Our target is the bacterial DNA-binding protein HU, with this sequence: MNRQELVKAIADESGHSQSTVGEVLNSLISTVQNVVAGGDKVSLVGFGTFESTKQAERQGRNPSTGAPITIAASIKPKFTPGKSFKERVNQ

Our starting binder is a nanobody of 122 residues: QVQLQESGGGLVQAGGSLRLSCAVSGSIFKIYNMGWYRQAPGKQREFVASILSGGTTFYRDSVKGRFTISRDNAKNTVYLQMNSLKPEDTAVYYCNAQVEEAGGGGGMQPYWGQGTQVTVSS

Residues are numbered sequentially along each chain, without an antibody numbering scheme. Nothing here is measured in a laboratory: the structures are computed, and so is every effect.

The site is a mostly helical surface of HU. From the nanobody's first binding loop, CDR1, Tyr32 hydrogen-bonds to target Asn26 and rests against Asn26 and Ser27. Binder Asn33 and, in CDR2, Ser50 both hydrogen-bond to target Asn34. Also in CDR2, Leu52 lies against target Ser30, Thr31 and Asn34, while Phe58 covers target Asn34 and Val35. Framework Phe47 meets target Ala37.

In CDR3, Gln98 hydrogen-bonds to target Ser30 and Gln33, the Gly106 backbone bonds to target Arg3 and Asn26, and Met108 lies along target Asn26, Ile29 and Ser30. Each step makes replacements in the best design so far, which we call the parent.

## Step 1: Y32K

We begin in CDR1 with Y32K, which is predicted to be strongly deleterious. The tyrosine both bonds to and leans on target Asn26, whereas the lysine variant has no reliable placement on HU. A flexible, charged chain is probably a poor substitute for that broad ring.

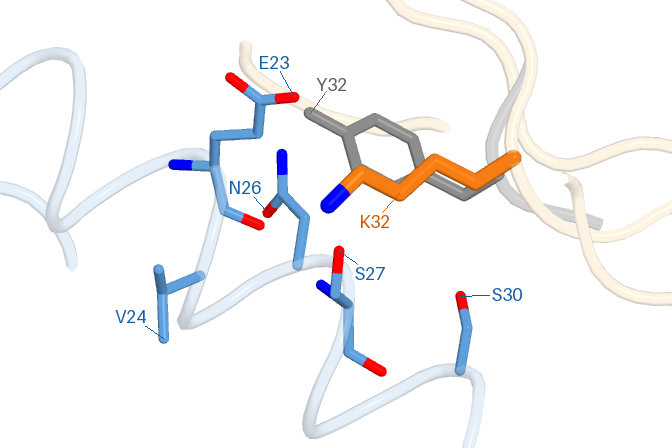
Y32K is laid onto the parent's pose, with the old side chain in gray, the new one in orange, and target residues including Glu23, Asn26 and Ser27 in blue. Dashes in these pictures mark polar contacts in a single prediction; the discussion ignores those that don't recur across predictions.

## Step 2: N33R

Next door, N33R is predicted to be severely damaging. Binder Asn33 hydrogen-bonds to target Asn34, and with arginine no convincing complex emerges. The longer side chain may simply not fit where a short amide does.

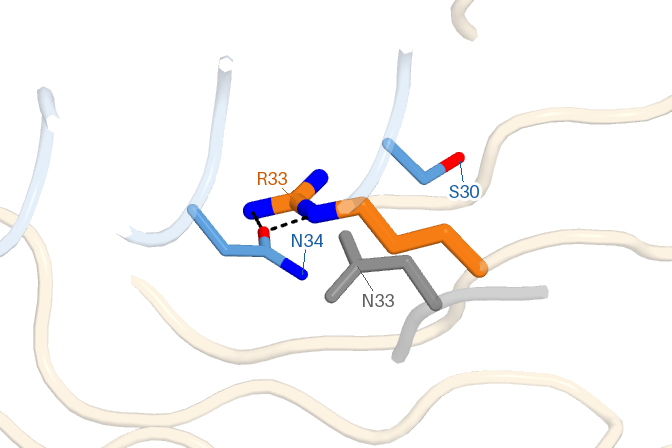
N33R is shown with target Ser30 and Asn34.

## Step 3: Y32M

Back at binder position 32, Y32M is predicted to be highly deleterious, leaving the pose uncertain. Methionine is uncharged, so lysine's charge is unlikely to be the whole story in step 1. Both replacements remove the ring that sits against target Asn26 and Ser27, along with its hydroxyl.

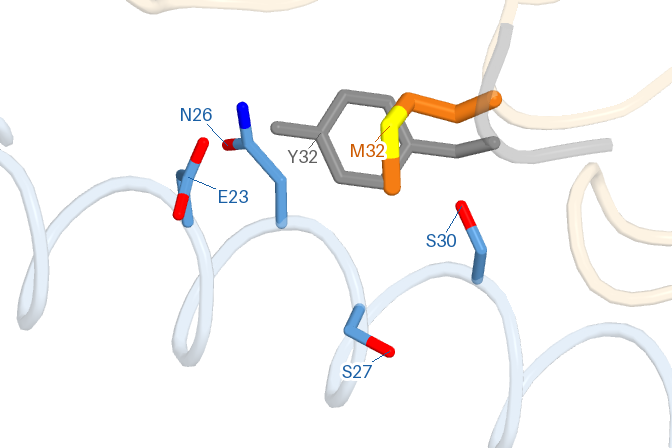
Y32M appears beside target Glu23, Asn26, Ser27 and Ser30.

## Step 4: S50Y+L52R

In CDR2, S50Y+L52R is predicted to be very damaging. The parent's serine bonds to target Asn34, and its leucine fits against target Ser30, Thr31 and Asn34. Enlarging both plausibly crowds the helix, but without a dependable pose we cannot apportion the blame.

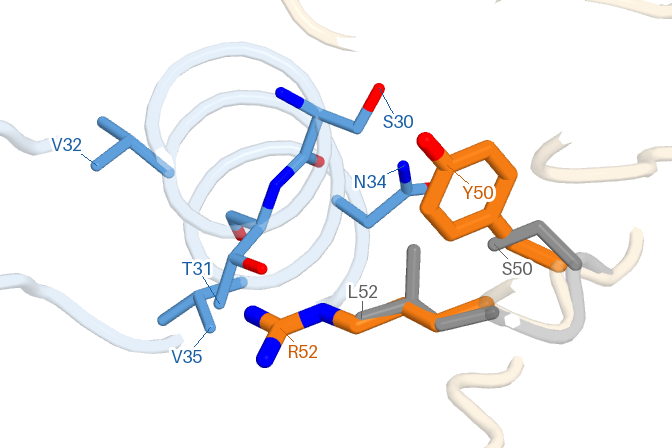
S50Y+L52R is laid onto the parent's pose near target Ser30, Thr31, Asn34 and Val35.

## Step 5: F58M+G106Y

Pairing CDR2 and CDR3 replacements, F58M+G106Y is predicted to be strongly deleterious, and the nanobody can no longer be placed with confidence. One replacement removes the ring over target Asn34 and Val35. The other adds bulk where the binder's backbone bonds to target Arg3 and Asn26. Either could be responsible.

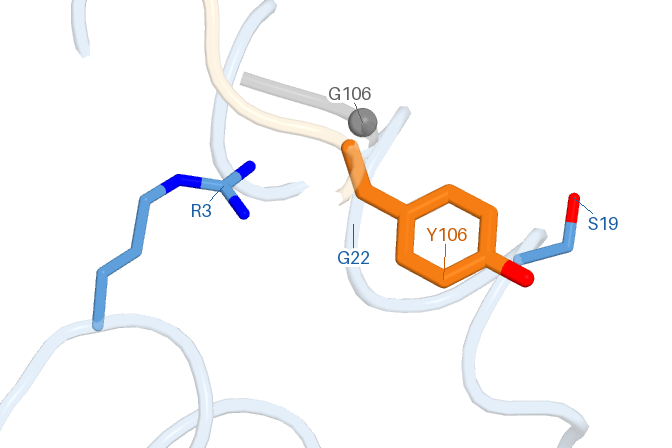
G106Y is shown with target Arg3, Ser19 and Gly22.

## Step 6: K30V+E100L

K30V+E100L, in CDR1 and CDR3, is predicted to be severely damaging, with no trustworthy complex. Yet binder Lys30 only grazes target Glu23 and Ser27, and binder Glu100 only brushes target Asn26. Such light contacts do not explain so large an effect.

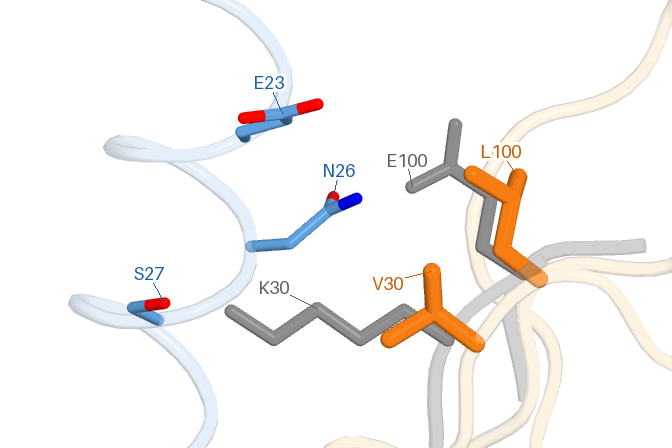
K30V+E100L appears with target Glu23, Asn26 and Ser27.

## Step 7: L52W

Now a lone CDR2 replacement, L52W, is predicted to be highly deleterious. Leucine nestles against target Ser30, Thr31 and Asn34, while tryptophan leaves the binding mode unresolved. This suggests limited room against the helix, which would also fit the arginine in step 4.

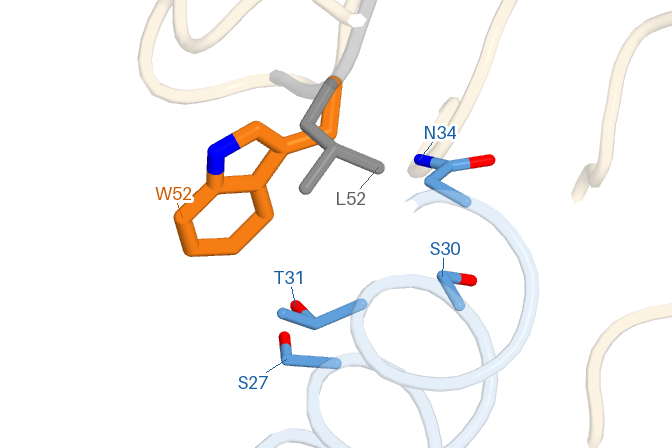
L52W is shown beside target Ser27, Ser30, Thr31 and Asn34.

## Step 8: A102Y

In CDR3, A102Y is predicted to be neutral. Neither alanine nor tyrosine makes a lasting contact with HU, so the ring presumably has space but nothing to hold. The starting design remains the parent.

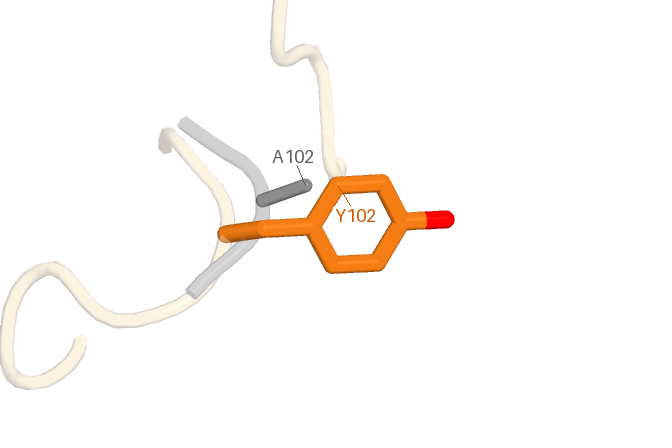
A102Y is shown with no target residue close enough to draw.

## Step 9: A102R+G107E

Staying in CDR3, A102R+G107E is predicted to be beneficial, and it becomes the parent. Binder Arg102, like the alanine, has no steady partner on HU. Gly107 only skims target Arg3 and Asn26, but the new Glu107 settles against that arginine. Meanwhile, binder Tyr32 stops leaning on target Ser27.

A negative side chain beside a positive one is an attractive explanation. Still, the modelled contact is packing rather than a salt bridge, and neither replacement is tested alone, so the credit belongs to the pair.

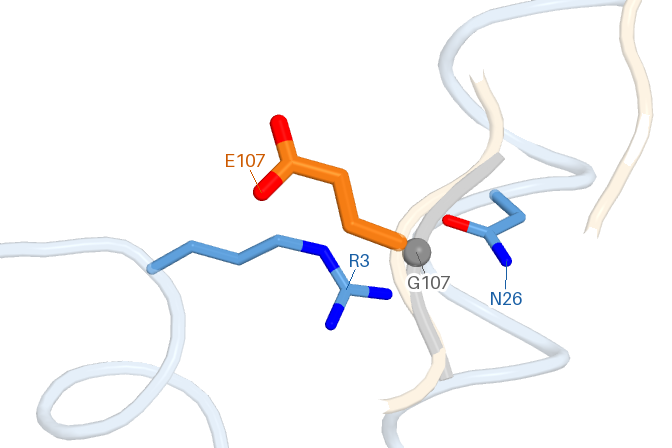
G107E appears with target Arg3 and Asn26.

## Step 10: S50K+G106A

On this new parent, S50K+G106A is predicted to be very damaging, and no credible pose remains. Both original residues are small: binder Ser50 bonds to target Asn34, and the Gly106 backbone to target Arg3 and Asn26. As in steps 4 and 5, added bulk may spoil a close approach, although neither position is isolated.

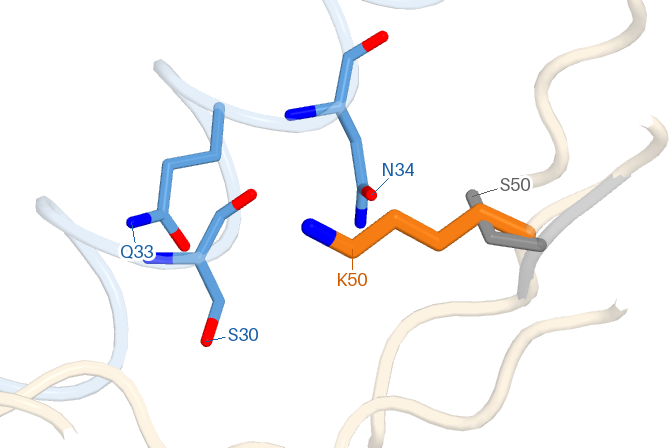
S50K is laid onto the parent's pose beside target Ser30, Gln33 and Asn34.

## Step 11: F58Y

F58Y, in CDR2, is predicted to be tolerated, with essentially no change. Tyrosine covers target Asn34 and Val35 just as phenylalanine does. The shared ring seems to do the work, with no evident gain from the hydroxyl, and the parent keeps Phe58.

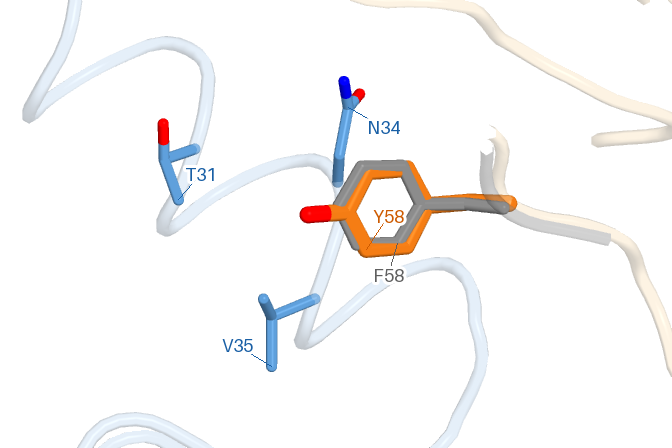
F58Y is shown with target Thr31, Asn34 and Val35.

## Step 12: Y32K

Y32K returns on the current parent, and predicted binding is weaker. This time we have a pose to inspect. Tyrosine rests against target Glu23 and Asn26 and bonds to Asn26; lysine lies along Asn26 and Ser27 and bonds to Ser27 instead.

Elsewhere, the binder's Gly105 backbone gains a hydrogen bond to target Arg3. Binder Glu100 gains one to target Asn26, but also comes near the like charge of target Glu23. The new bonds apparently do not offset the missing ring and possible repulsion.

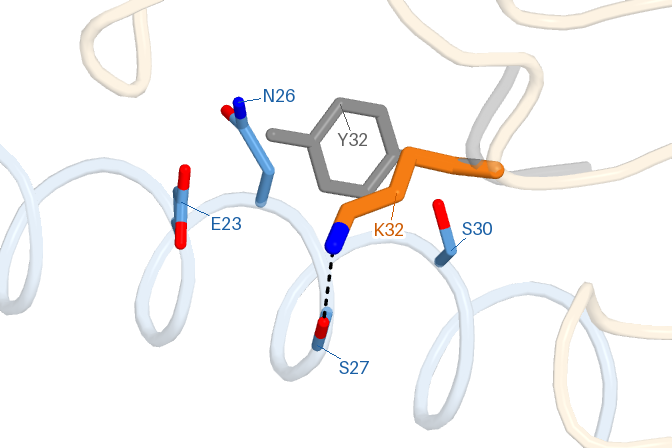
Y32K appears among target Glu23, Asn26, Ser27 and Ser30.

## Step 13: N33L

In CDR1, N33L is predicted to be strongly deleterious, leaving the complex ill defined. Leucine is close to asparagine in size, but its side chain cannot hydrogen-bond to target Asn34. Together with the arginine result, this suggests a position suited to something both compact and polar.

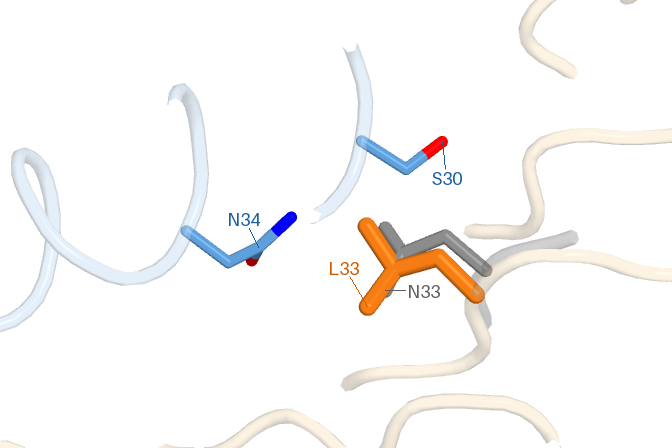
N33L is shown beside target Ser30 and Asn34.

## Step 14: Y32L+F58Y

With Y32L+F58Y, predicted binding is weaker. Binder Leu32 touches target Asn26 and Ser30 but lacks tyrosine's hydrogen bond, while Tyr58 keeps the contacts with target Asn34 and Val35. Farther away, binder Leu52 loses its packing against target Ser30 and Thr31, as does Met108 against target Ile29. Since F58Y alone is neutral, Y32L is the likely cause, perhaps by altering how the nanobody sits.

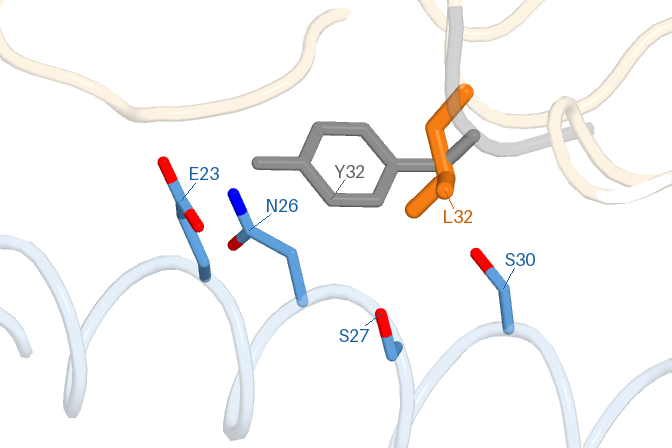
Y32L appears with target Glu23, Asn26, Ser27 and Ser30.

## Step 15: F58Q+E100P

F58Q+E100P is predicted to be severely damaging and yields no reliable arrangement. Glutamine removes the aromatic surface over target Asn34 and Val35. Proline replaces a residue that hardly reaches target Asn26, but it could reshape CDR3 by restricting the backbone. We cannot separate these possibilities.

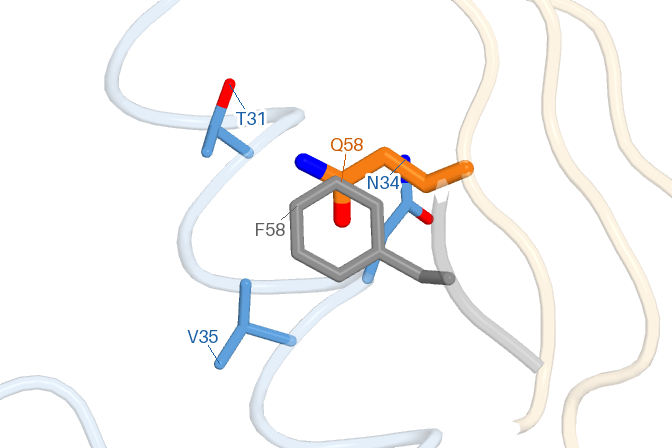
F58Q is shown near target Thr31, Asn34 and Val35.

## Step 16: Y32R+S50F

Across CDR1 and CDR2, Y32R+S50F is predicted to be highly deleterious, with the pose left in doubt. Arginine takes away the ring at target Asn26, and phenylalanine puts a bulky, nonpolar group where serine bonds to target Asn34. Both are plausible liabilities, and their shares are unknown.

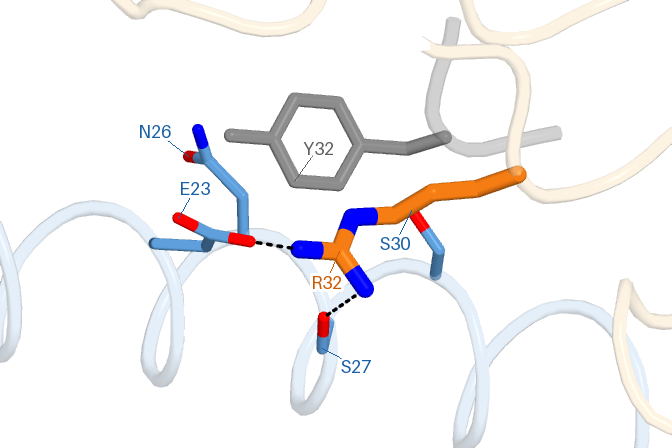
Y32R appears beside target Glu23, Asn26, Ser27 and Ser30.

## Step 17: N33I+L52Y

For N33I+L52Y, predicted binding is far weaker, and there is no dependable complex to examine. Isoleucine cannot reproduce asparagine's bond to target Asn34, and tyrosine is bulkier than the leucine against target Ser30 and Thr31. Steps 13 and 7 suggest that either change could hurt.

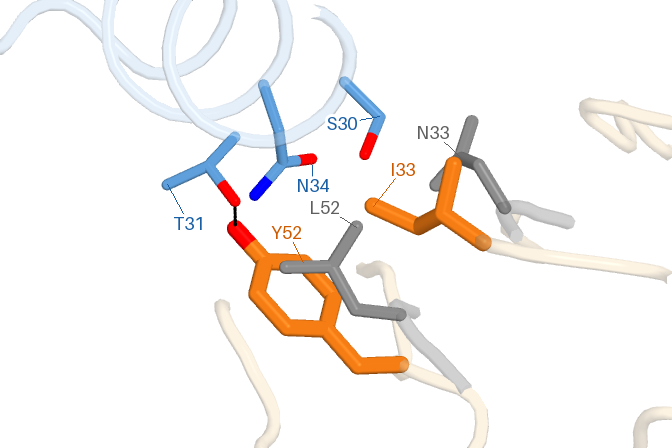
N33I+L52Y is shown with target Ser30, Thr31 and Asn34.

## Step 18: E100T

In CDR3, E100T is predicted to be advantageous, and we carry it forward. Threonine, like glutamate, only brushes target Asn26, so the contact changes lie elsewhere. Binder Tyr32 trades packing on target Glu23 for Ser27, and Leu52 regains target Asn34. Binder Asn33 moves its hydrogen bond from target Asn34 to Ser30, while Lys30 loses a salt bridge with target Glu23.

Perhaps a shorter, uncharged polar residue lets the loops settle better near that acidic target residue. Leucine and proline also remove the charge, but they differ in polarity and shape, and their damaging steps include other replacements.

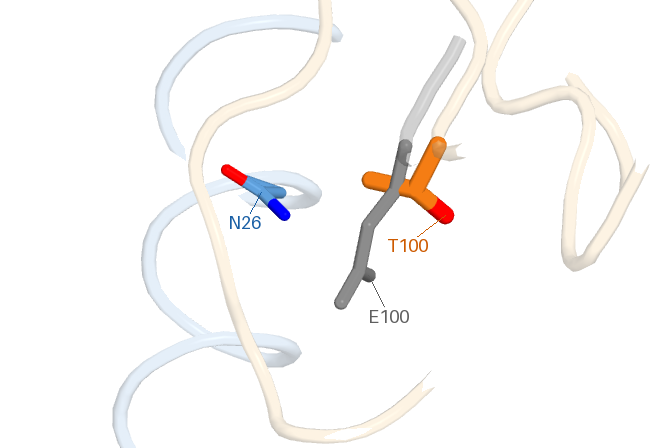
E100T appears next to target Asn26.

## Step 19: F58T

In CDR2, F58T is predicted to be deleterious, so the parent stands. Threonine still meets target Asn34 but no longer covers Val35. Binder Asn33 switches its bond from target Ser30 back to Asn34, and binder Leu52 picks up target Ser30. Set beside the tolerated tyrosine, this suggests that a ring's reach to target Val35 matters.

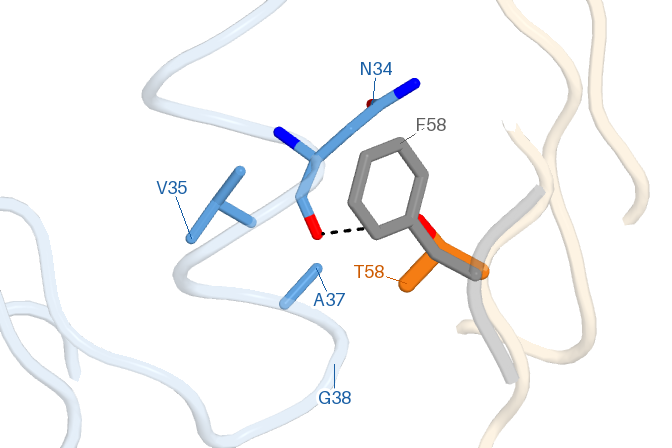
F58T is shown with target Asn34, Val35, Ala37 and Gly38.

## What this target wants

The best design overall is A102R+G107E+E100T, with this sequence: QVQLQESGGGLVQAGGSLRLSCAVSGSIFKIYNMGWYRQAPGKQREFVASILSGGTTFYRDSVKGRFTISRDNAKNTVYLQMNSLKPEDTAVYYCNAQVTERGGGGEMQPYWGQGTQVTVSS

Its predicted binding is much stronger than that of the starting design, although confidence in the modelled interface is only moderate.

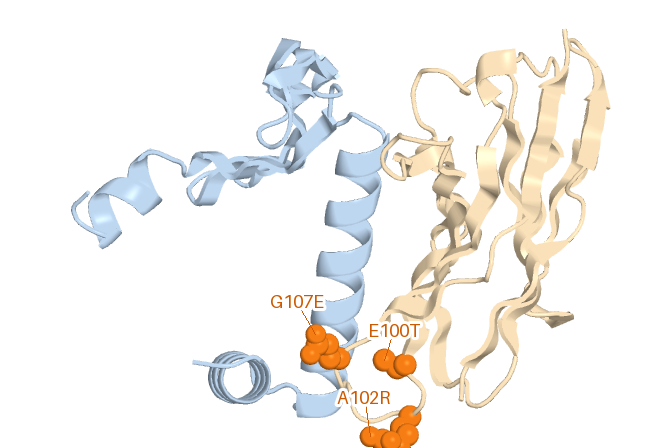
The final complex shows HU in pale blue and the nanobody in pale orange, with the side chains that differ from the start as orange spheres.

So what do the predictions favor? Along the target helix, they favor a close fit of rings and compact side chains. Binder position 32 does best as tyrosine, which combines packing with a hydrogen bond to target Asn26. Position 58 suits phenylalanine or tyrosine, spanning target Asn34 and Val35. Between them, binder Asn33 offers a short polar group to target Ser30, and Leu52 supplies moderate hydrophobic bulk against target Thr31 and Asn34. Binder Ser50 bonds to target Asn34, though the case for keeping it small rests on paired replacements.

In CDR3, the favored design uses the backbones of Gly105 and Gly106 to bond to target Arg3 and Asn26, respectively. It places Glu107, gained together with Arg102, against target Arg3, and it has threonine rather than glutamate at position 100. Binder Met108 lies along target Asn26, Ile29 and Ser30, and framework Phe47 meets target Ala37, but alternatives to these two are untested.

The predictions argue against removing the rings at binder positions 32 and 58, making position 33 long or nonpolar, and enlarging position 52. More tentatively, they discourage bulk at positions 50 and 106. They favor keeping those residues and tuning the lightly engaged CDR3 positions near target Arg3 and Asn26.